# Reading the interface of a minibinder for a sensory box protein

The target was a putative sensory box protein from Dehalococcoides mccartyi, possibly a single domain of it: MQEEQSHINTDKSANPPVLNDWATTLLDAAPIAFYLLDKDLRVIEANAKGIEFLGKKSRSEVINRNIMDVAPGIPPIHIHSYKQILKTGIPKICPSIKAWPTVGENRYINSIRFPVRDGLGIIVTDITDQYKLERELKKIKPSLKSWLQPM

The starting design was a 63-residue minibinder with two helices: NEDEEERNEEAERIAMMAIDVFDEIQEAMRSGDPGDEERIARLVERLVDLLVELLDLEKEEEQ

Structure prediction before any mutation:
Amino acid sequence: MQEEQSHINTDKSANPPVLNDWATTLLDAAPIAFYLLDKDLRVIEANAKGIEFLGKKSRSEVINRNIMDVAPGIPPIHIHSYKQILKTGIPKICPSIKAWPTVGENRYINSIRFPVRDGLGIIVTDITDQYKLERELKKIKPSLKSWLQPM
Amino acid sequence: NEDEEERNEEAERIAMMAIDVFDEIQEAMRSGDPGDEERIARLVERLVDLLVELLDLEKEEEQ
Repeated sequence: MQEEQSHINTDKSANPPVLNDWATTLLDAAPIAFYLLDKDLRVIEANAKGIEFLGKKSRSEVINRNIMDVAPGIPPIHIHSYKQILKTGIPKICPSIKAWPTVGENRYINSIRFPVRDGLGIIVTDITDQYKLERELKKIKPSLKSWLQPM
Repeated sequence: NEDEEERNEEAERIAMMAIDVFDEIQEAMRSGDPGDEERIARLVERLVDLLVELLDLEKEEEQ
């Protein structure tokens, strides 16, 4: 991470950031929405990207709330998936799925769902721009490999 | 305090590793190669371990 890209040197009123806050800020700079749910699907933890992805402005709108209350448009198939992971302990990786309406129209996400402790971890990444670009390139180029050249 | 500096350096190192693992997962998902499913699962497990470790370090500091 580059120093000028850090958000820790901003508008905190009284206290300078600590190094612990720096590590947390590095994770928030990545496009990672992270949620930790308990066995009843209550949100125990969520990072800043996770709160933003749900369209909320503060932790108090999300923490200790059932995920179905803070994201009321979640299709039942995904709720069932969450419960299956809690029951079986087997992670579920859902690449390139269409996001539900509460997070915006025509959005696409990767959703990684995994058991953690006695609850459920969920990582969501908005991949809409990448998804749409890849579809446009498929119309122009016969091989997706030339599109995904080594980085 | 040197103990706090060591914990902060450890947390920073773990966060950077998590970001690297996350980037690798996203690249593997982008490629769409069906042969990568097991590799992605292993990378997800590693990412989860790193995130849990980072969360545990933050709890210790608050106590």

The site on the target combined strand residues (including F34, I93, N110, I112, F114, V116, I123 and T125), helical residues (including W22, L26 and A29) and loops (including V18 to N20, A30 to I32, and R117). The starting design could not be placed on the target with confidence.

Every structure and verdict here came from prediction, not from measured affinities. Each mutant was compared with the parent sequence, meaning the best design up to that point. All changes were made in the binder.

## 1. M16E

M16E was predicted to be neutral, and the parent sequence was kept. The change replaced a hydrophobic side chain in helix 1 with an acidic one. Neither version docked convincingly, so there were no reliable contacts to compare.

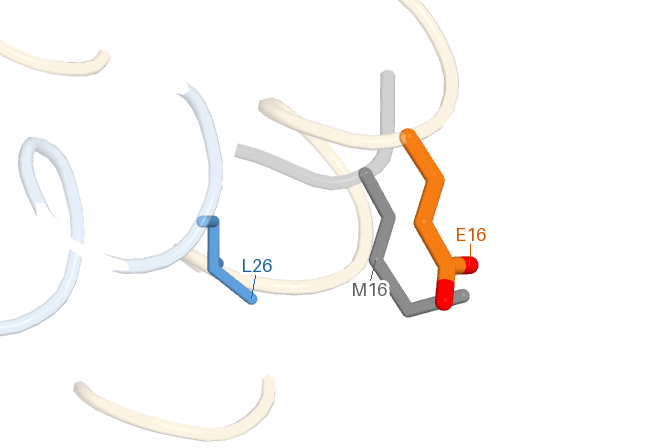
Binder change M16E is shown with target L26, with the old side chain gray, the new one orange and target residues blue. Here and below, any dashes link polar atoms that lie close in one sampled model; the discussion ignores those that don't recur across predictions.

## 2. E4R, A41L and K59E

This mutant ranked higher and became the parent sequence. The binder now had a credible pose. In helix 2, L41 lay against target I93, and E59 formed a salt bridge with target R117. R4, in helix 1, made no consistent contact.

Leucine offers more hydrophobic surface than alanine, and glutamate complements an arginine that lysine would repel. Either could have helped settle the binder, but their contributions were not separated.

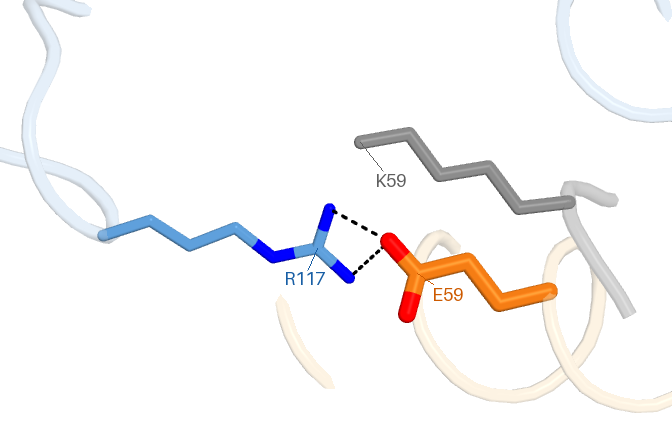
Binder change K59E is shown with target R117.

## 3. E12R, Q26F and L41M

The predicted effect of these changes was negative, and they were dropped. In helix 1, E12 had only grazed target L26, whereas R12 rested against target W22 and L26. F26 contacted target I32 and T125 but could not make the hydrogen bond that Q26 had formed with that threonine. M41 reached target P91 as well as I93.

The binder also moved, gaining some hydrophobic contacts and losing others. The missing hydrogen bond may have mattered, and extra packing at the changed positions did not ensure a better result.

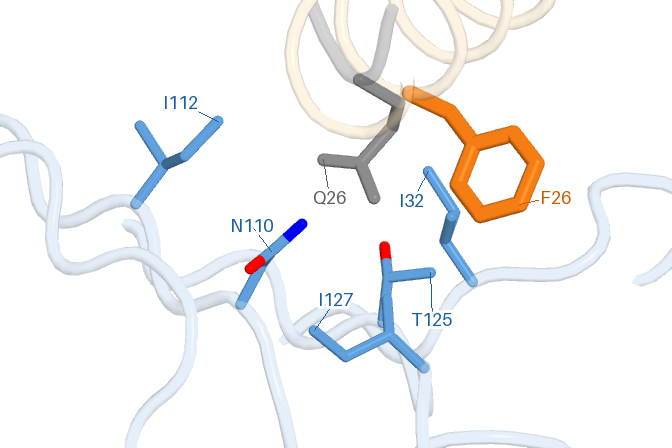
Binder change Q26F is shown with target I32, N110, I112, T125 and I127.

## 4. L55F, E58D and E59K

Together these helix 2 changes were expected to reduce affinity, so the parent sequence stayed. In an altered pose, F55 lay against target F34 and E45, whereas L55 had met target R117. E58 had hydrogen-bonded to the backbone of target N20 and A23, but the shorter D58 made no lasting contact. K59 gave up the salt bridge with target R117. Losing these polar anchors together was a plausible cause.

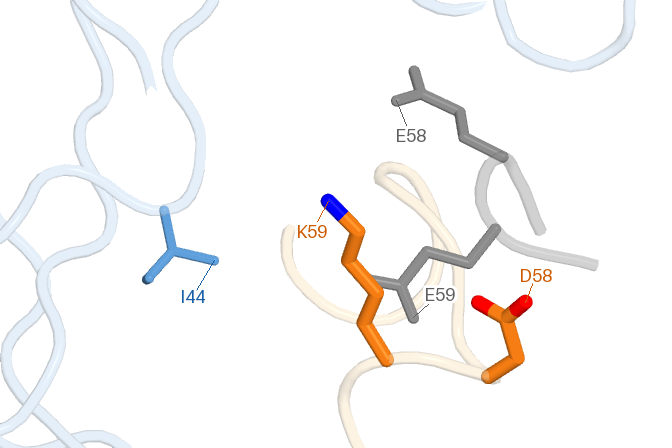
Binder changes E58D and E59K are shown with target I44, with the old binder overlaid on the new pose.

## 5. M29Q

M29Q ranked far higher and was carried forward. In helix 1, methionine had lain against target I93, P95, N110 and I112. Glutamine instead hydrogen-bonded to target N110 and T125. The binder shifted, bringing its F22 against target A30 and F34 and its E12 against target L26, while a few other hydrophobic contacts disappeared.

Because this was a single change, it could take the credit. An amide can both donate and accept hydrogen bonds, which probably suited these polar strand residues and helped position the helix.

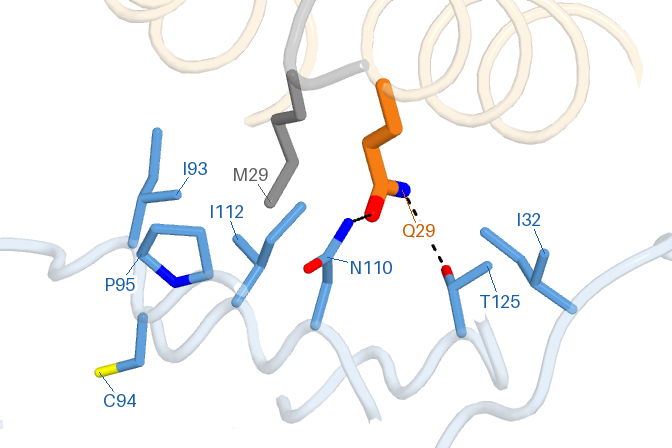
Binder change M29Q is shown with target I32, I93, C94, P95, N110, I112 and T125.

## 6. P34E, V44L and L55I

This combination was predicted to be strongly deleterious and was discarded. Binder position 34, in the loop, made no regular contact as proline or glutamate. In helix 2, V44 had met target F114, but L44 met target I112. L55 had contacted target L36 and R117, while I55 only brushed target F34.

The binder was displaced, and its F22 lost target F34 and I123. A more flexible loop or a bulkier residue at 44 might have caused this, but no single change could be blamed.

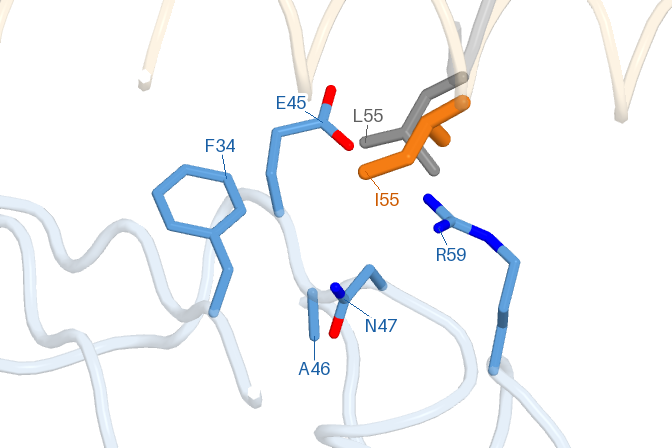
Binder change L55I is shown with target F34, E45, A46, N47 and R59, with the old binder overlaid on the new pose.

## 7. D36A, L55I and E58S

The predicted effect was positive, and all three changes entered the parent sequence. Binder position 36 stayed off the interface. I55 kept the contact with target R117 and exchanged target L36 for V18. S58 lost one of glutamate's hydrogen bonds to target N20 but kept the one to its backbone, along with the contact with target L19. Elsewhere, binder L47 gained target F114 and binder L41 lost target P91.

A small hydroxyl side chain apparently sufficed beside this target loop. L55I had also appeared in mutant 6, so its presence alone did not decide the outcome.

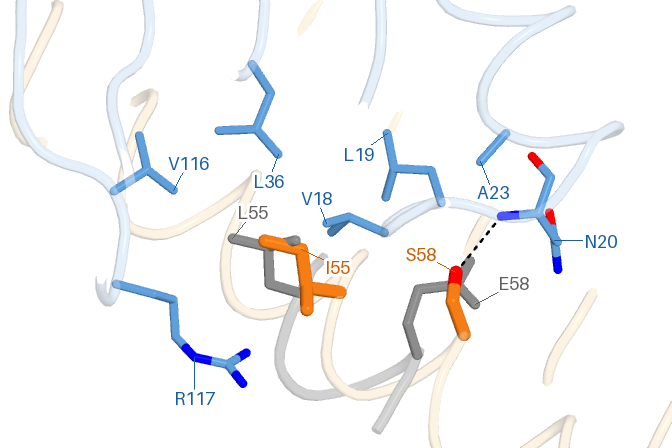
Binder changes E58S and L55I are shown with target V18, L19, N20, A23, L36, V116 and R117.

## 8. A11M, I40A and E61N

These changes ranked much lower and were not retained. In helix 1, M11 touched target A23 in addition to W22, which alanine had already reached. In helix 2, A40 kept little of isoleucine's contact with target I93, and N61 lost glutamate's hydrogen bonds to target N20 and W22.

As the binder moved, its F22 left target A30 and F34 for I112 and T125. Weakened anchors along helix 2, extra bulk at 11, or both could have been responsible.

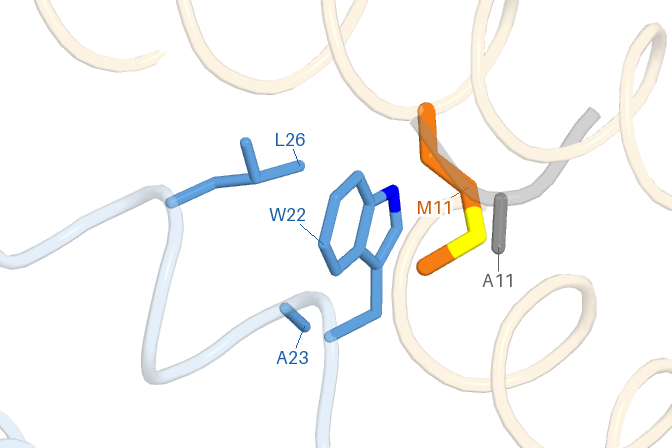
Binder change A11M is shown with target W22, A23 and L26.

## 9. A15E, D23A and I55L

A large drop in affinity was predicted, and the parent sequence was unchanged. Binder A15 had sat against target L26, D23 against target P31, and I55 against target V18 and R117. The mutant could no longer be placed reliably.

Leucine at 55 had been compatible with earlier poses, which pointed suspicion toward helix 1. A15E was a reasonable suspect because it put a larger, charged group where a methyl had met a leucine.

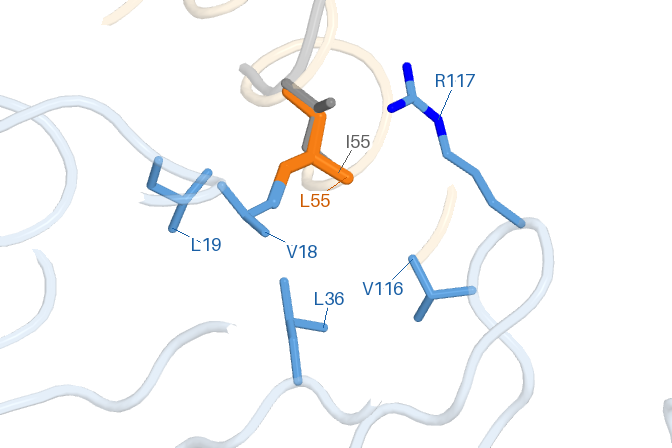
Binder change I55L is shown with target V18, L19, L36, V116 and R117.

## 10. L47M

On its own, L47M was predicted to be strongly deleterious, so leucine stayed. L47 had rested against target F114 from the middle of helix 2, whereas methionine made no persistent contact. Both are hydrophobic, so the branched, less flexible shape of leucine probably fitted better, although the contacts alone did not explain so large an effect.

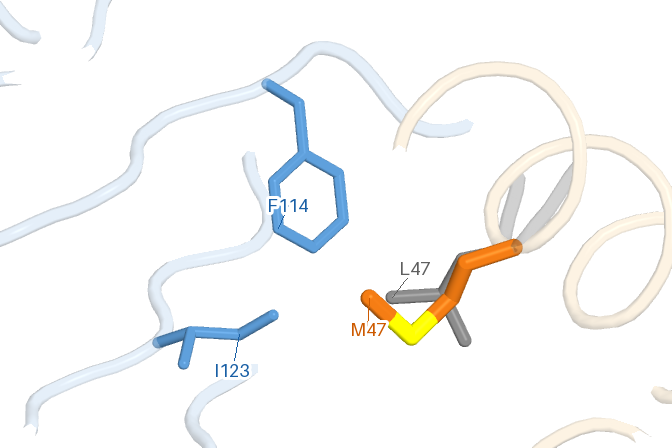
Binder change L47M is shown with target F114 and I123.

## 11. E12F, V52R and E59R

This mutant fell far below the parent sequence in rank and was set aside. F12 added target W22 to the L26 contact that glutamate had made. R52, like valine before it, lay against target R117, and R59 replaced the salt bridge to that residue with a nearby positive charge. Repulsion among the arginines was the likeliest explanation, though it was not tested in isolation.

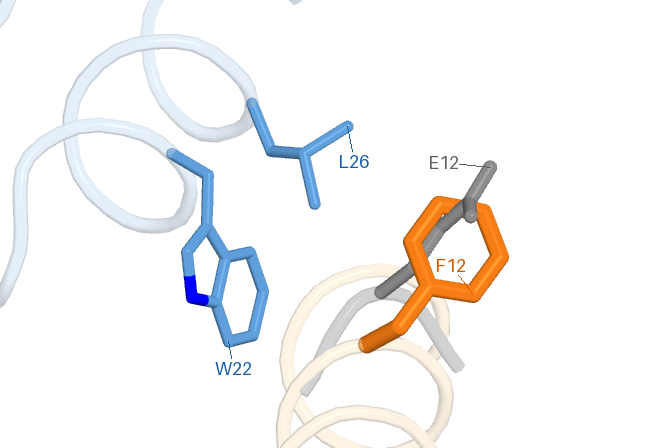
Binder change E12F is shown with target W22 and L26.

## 12. F22Y, E37K and L54I

The predicted effect was strongly negative, and none of the changes was kept. Binder F22 had nestled among target A30, I32, F34 and I123. In helix 2, E37 had contacted target I93, and L54 had skimmed target L19. No dependable pose emerged for the mutant.

Burying a tyrosine hydroxyl among nonpolar residues is often costly, making F22Y a plausible cause, but the charge reversal at 37 or the change at 54 could also have contributed.

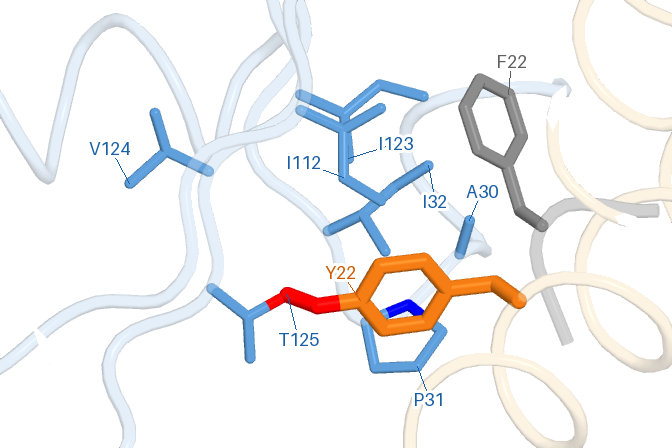
Binder change F22Y is shown with target A30, P31, I32, I112, I123, V124 and T125.

## 13. I40W

I40W was expected to reduce affinity sharply and was rejected. Isoleucine had lain against target I93 near the start of helix 2, and with tryptophan the docking became uncertain. The large, rigid indole probably did not fit. Alanine here had also been part of a much poorer mutant, which was consistent with a preference for intermediate size.

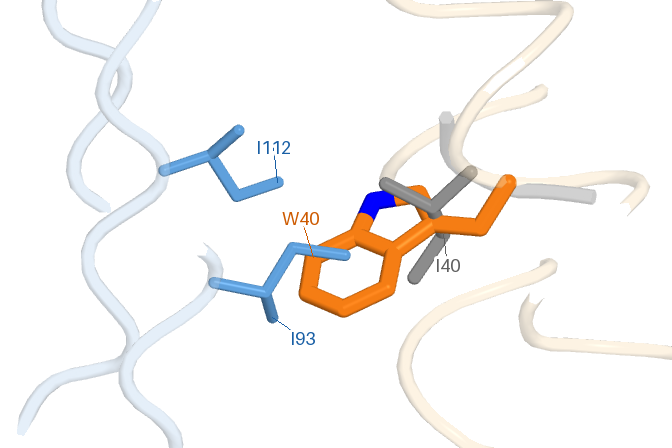
Binder change I40W is shown with target I93 and I112, with the mutant overlaid on the pose of the parent sequence.

## 14. I19V

I19V left the ranking about the same and was not adopted. In helix 1, valine preserved isoleucine's contact with target A29 and also met target L27. Both side chains are branched and nonpolar, and the position seemed to tolerate the loss of one carbon.

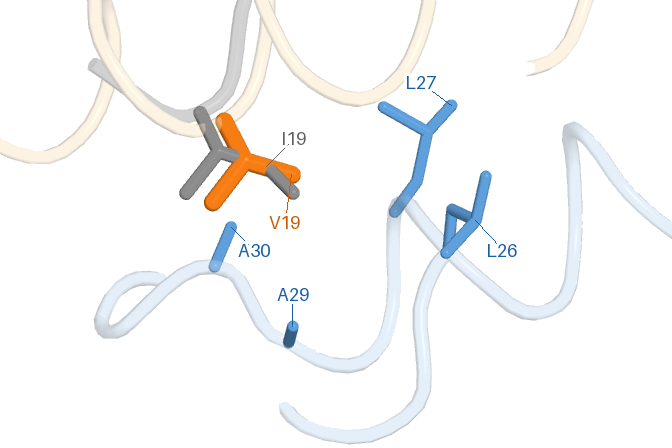
Binder change I19V is shown with target L26, L27, A29 and A30.

## 15. E12R, I25F and V44Q

This set was predicted to be neutral, so the parent sequence remained. The pose, however, was different. R12 lost glutamate's contact with target L26. I25 had lightly touched target I112 and I123, whereas F25 lay against target P31, I32 and T125. Q44 abandoned valine's partner, target F114, and hydrogen-bonded to target N110 and T125.

Glutamine had thus found the same polar pair as in mutant 5, this time from the other helix. The similar rank concealed a different interface, so it did not show that these changes would suit the old pose.

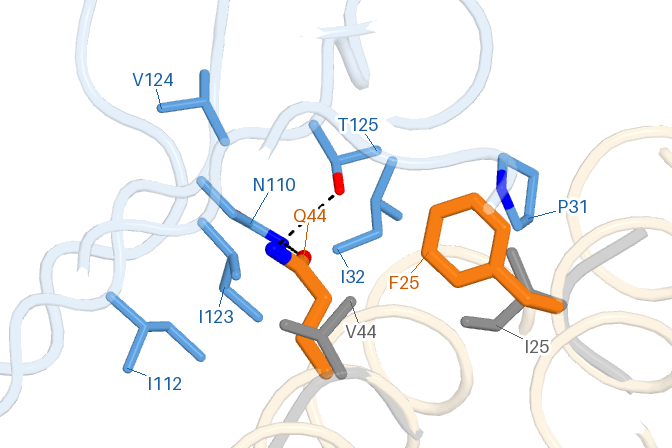
Binder changes V44Q and I25F are shown with target P31, I32, N110, I112, I123, V124 and T125, with the old binder overlaid on the new pose.

## 16. Q29L

Q29L ranked far lower, and glutamine was retained. In the parent sequence, Q29 had lain against target T125 and hydrogen-bonded to it. Leucine contacted target N110, but its side chain could form no hydrogen bond. Methionine and leucine had now each fared much worse than glutamine, supporting the inference that this position needed a polar partner for the target.

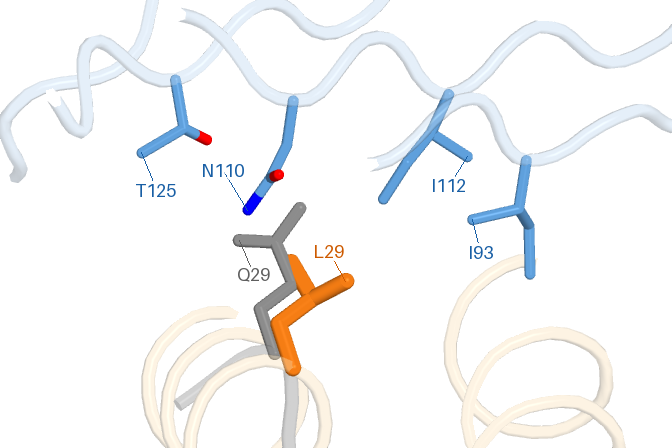
Binder change Q29L is shown with target I93, N110, I112 and T125.

## The final design and what the target favored

The best design overall was mutant 7: NEDREERNEEAERIAMMAIDVFDEIQEAQRSGDPGAEERILRLVERLVDLLVELIDLSEEEEQ

It carried E4R, M29Q, D36A, A41L, L55I, E58S and K59E. It ranked far above the starting design, and its interface was predicted with confidence.

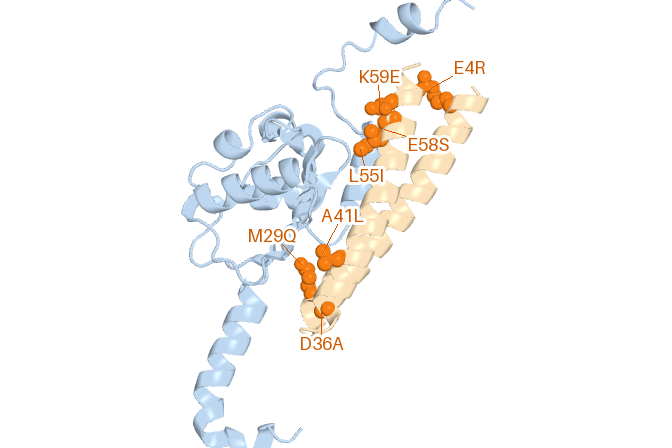
The final complex is shown with the target pale blue, the binder pale orange and side chains that differ from the start as orange spheres.

Along helix 1, the predictions favored small residues at binder positions 11 and 15, against target W22 and L26, and phenylalanine at 22, among target A30, I32, F34 and I123. These preferences rested on combined changes. Isoleucine or valine served at 19. The clearest preference was for glutamine at 29, hydrogen-bonding to target T125.

Along helix 2, they favored medium-sized aliphatic side chains. Binder I40 and L41 covered target I93; binder V44, L47 and V48 covered target F114; and binder L51 met target F34 and V116. Near the C terminus, binder V52 and I55 flanked target R117, while binder D56 and E59 formed salt bridges with it. Binder S58 and E61 hydrogen-bonded to target N20, with E61 also reaching target W22.

Single changes argued against a hydrophobic residue at binder position 29, tryptophan at 40 and methionine at 47. With less certainty, the predictions also disfavored positive charge near target R117, added polar groups at binder positions 15 and 22, and loss of the hydrogen bonds to the loop around target N20.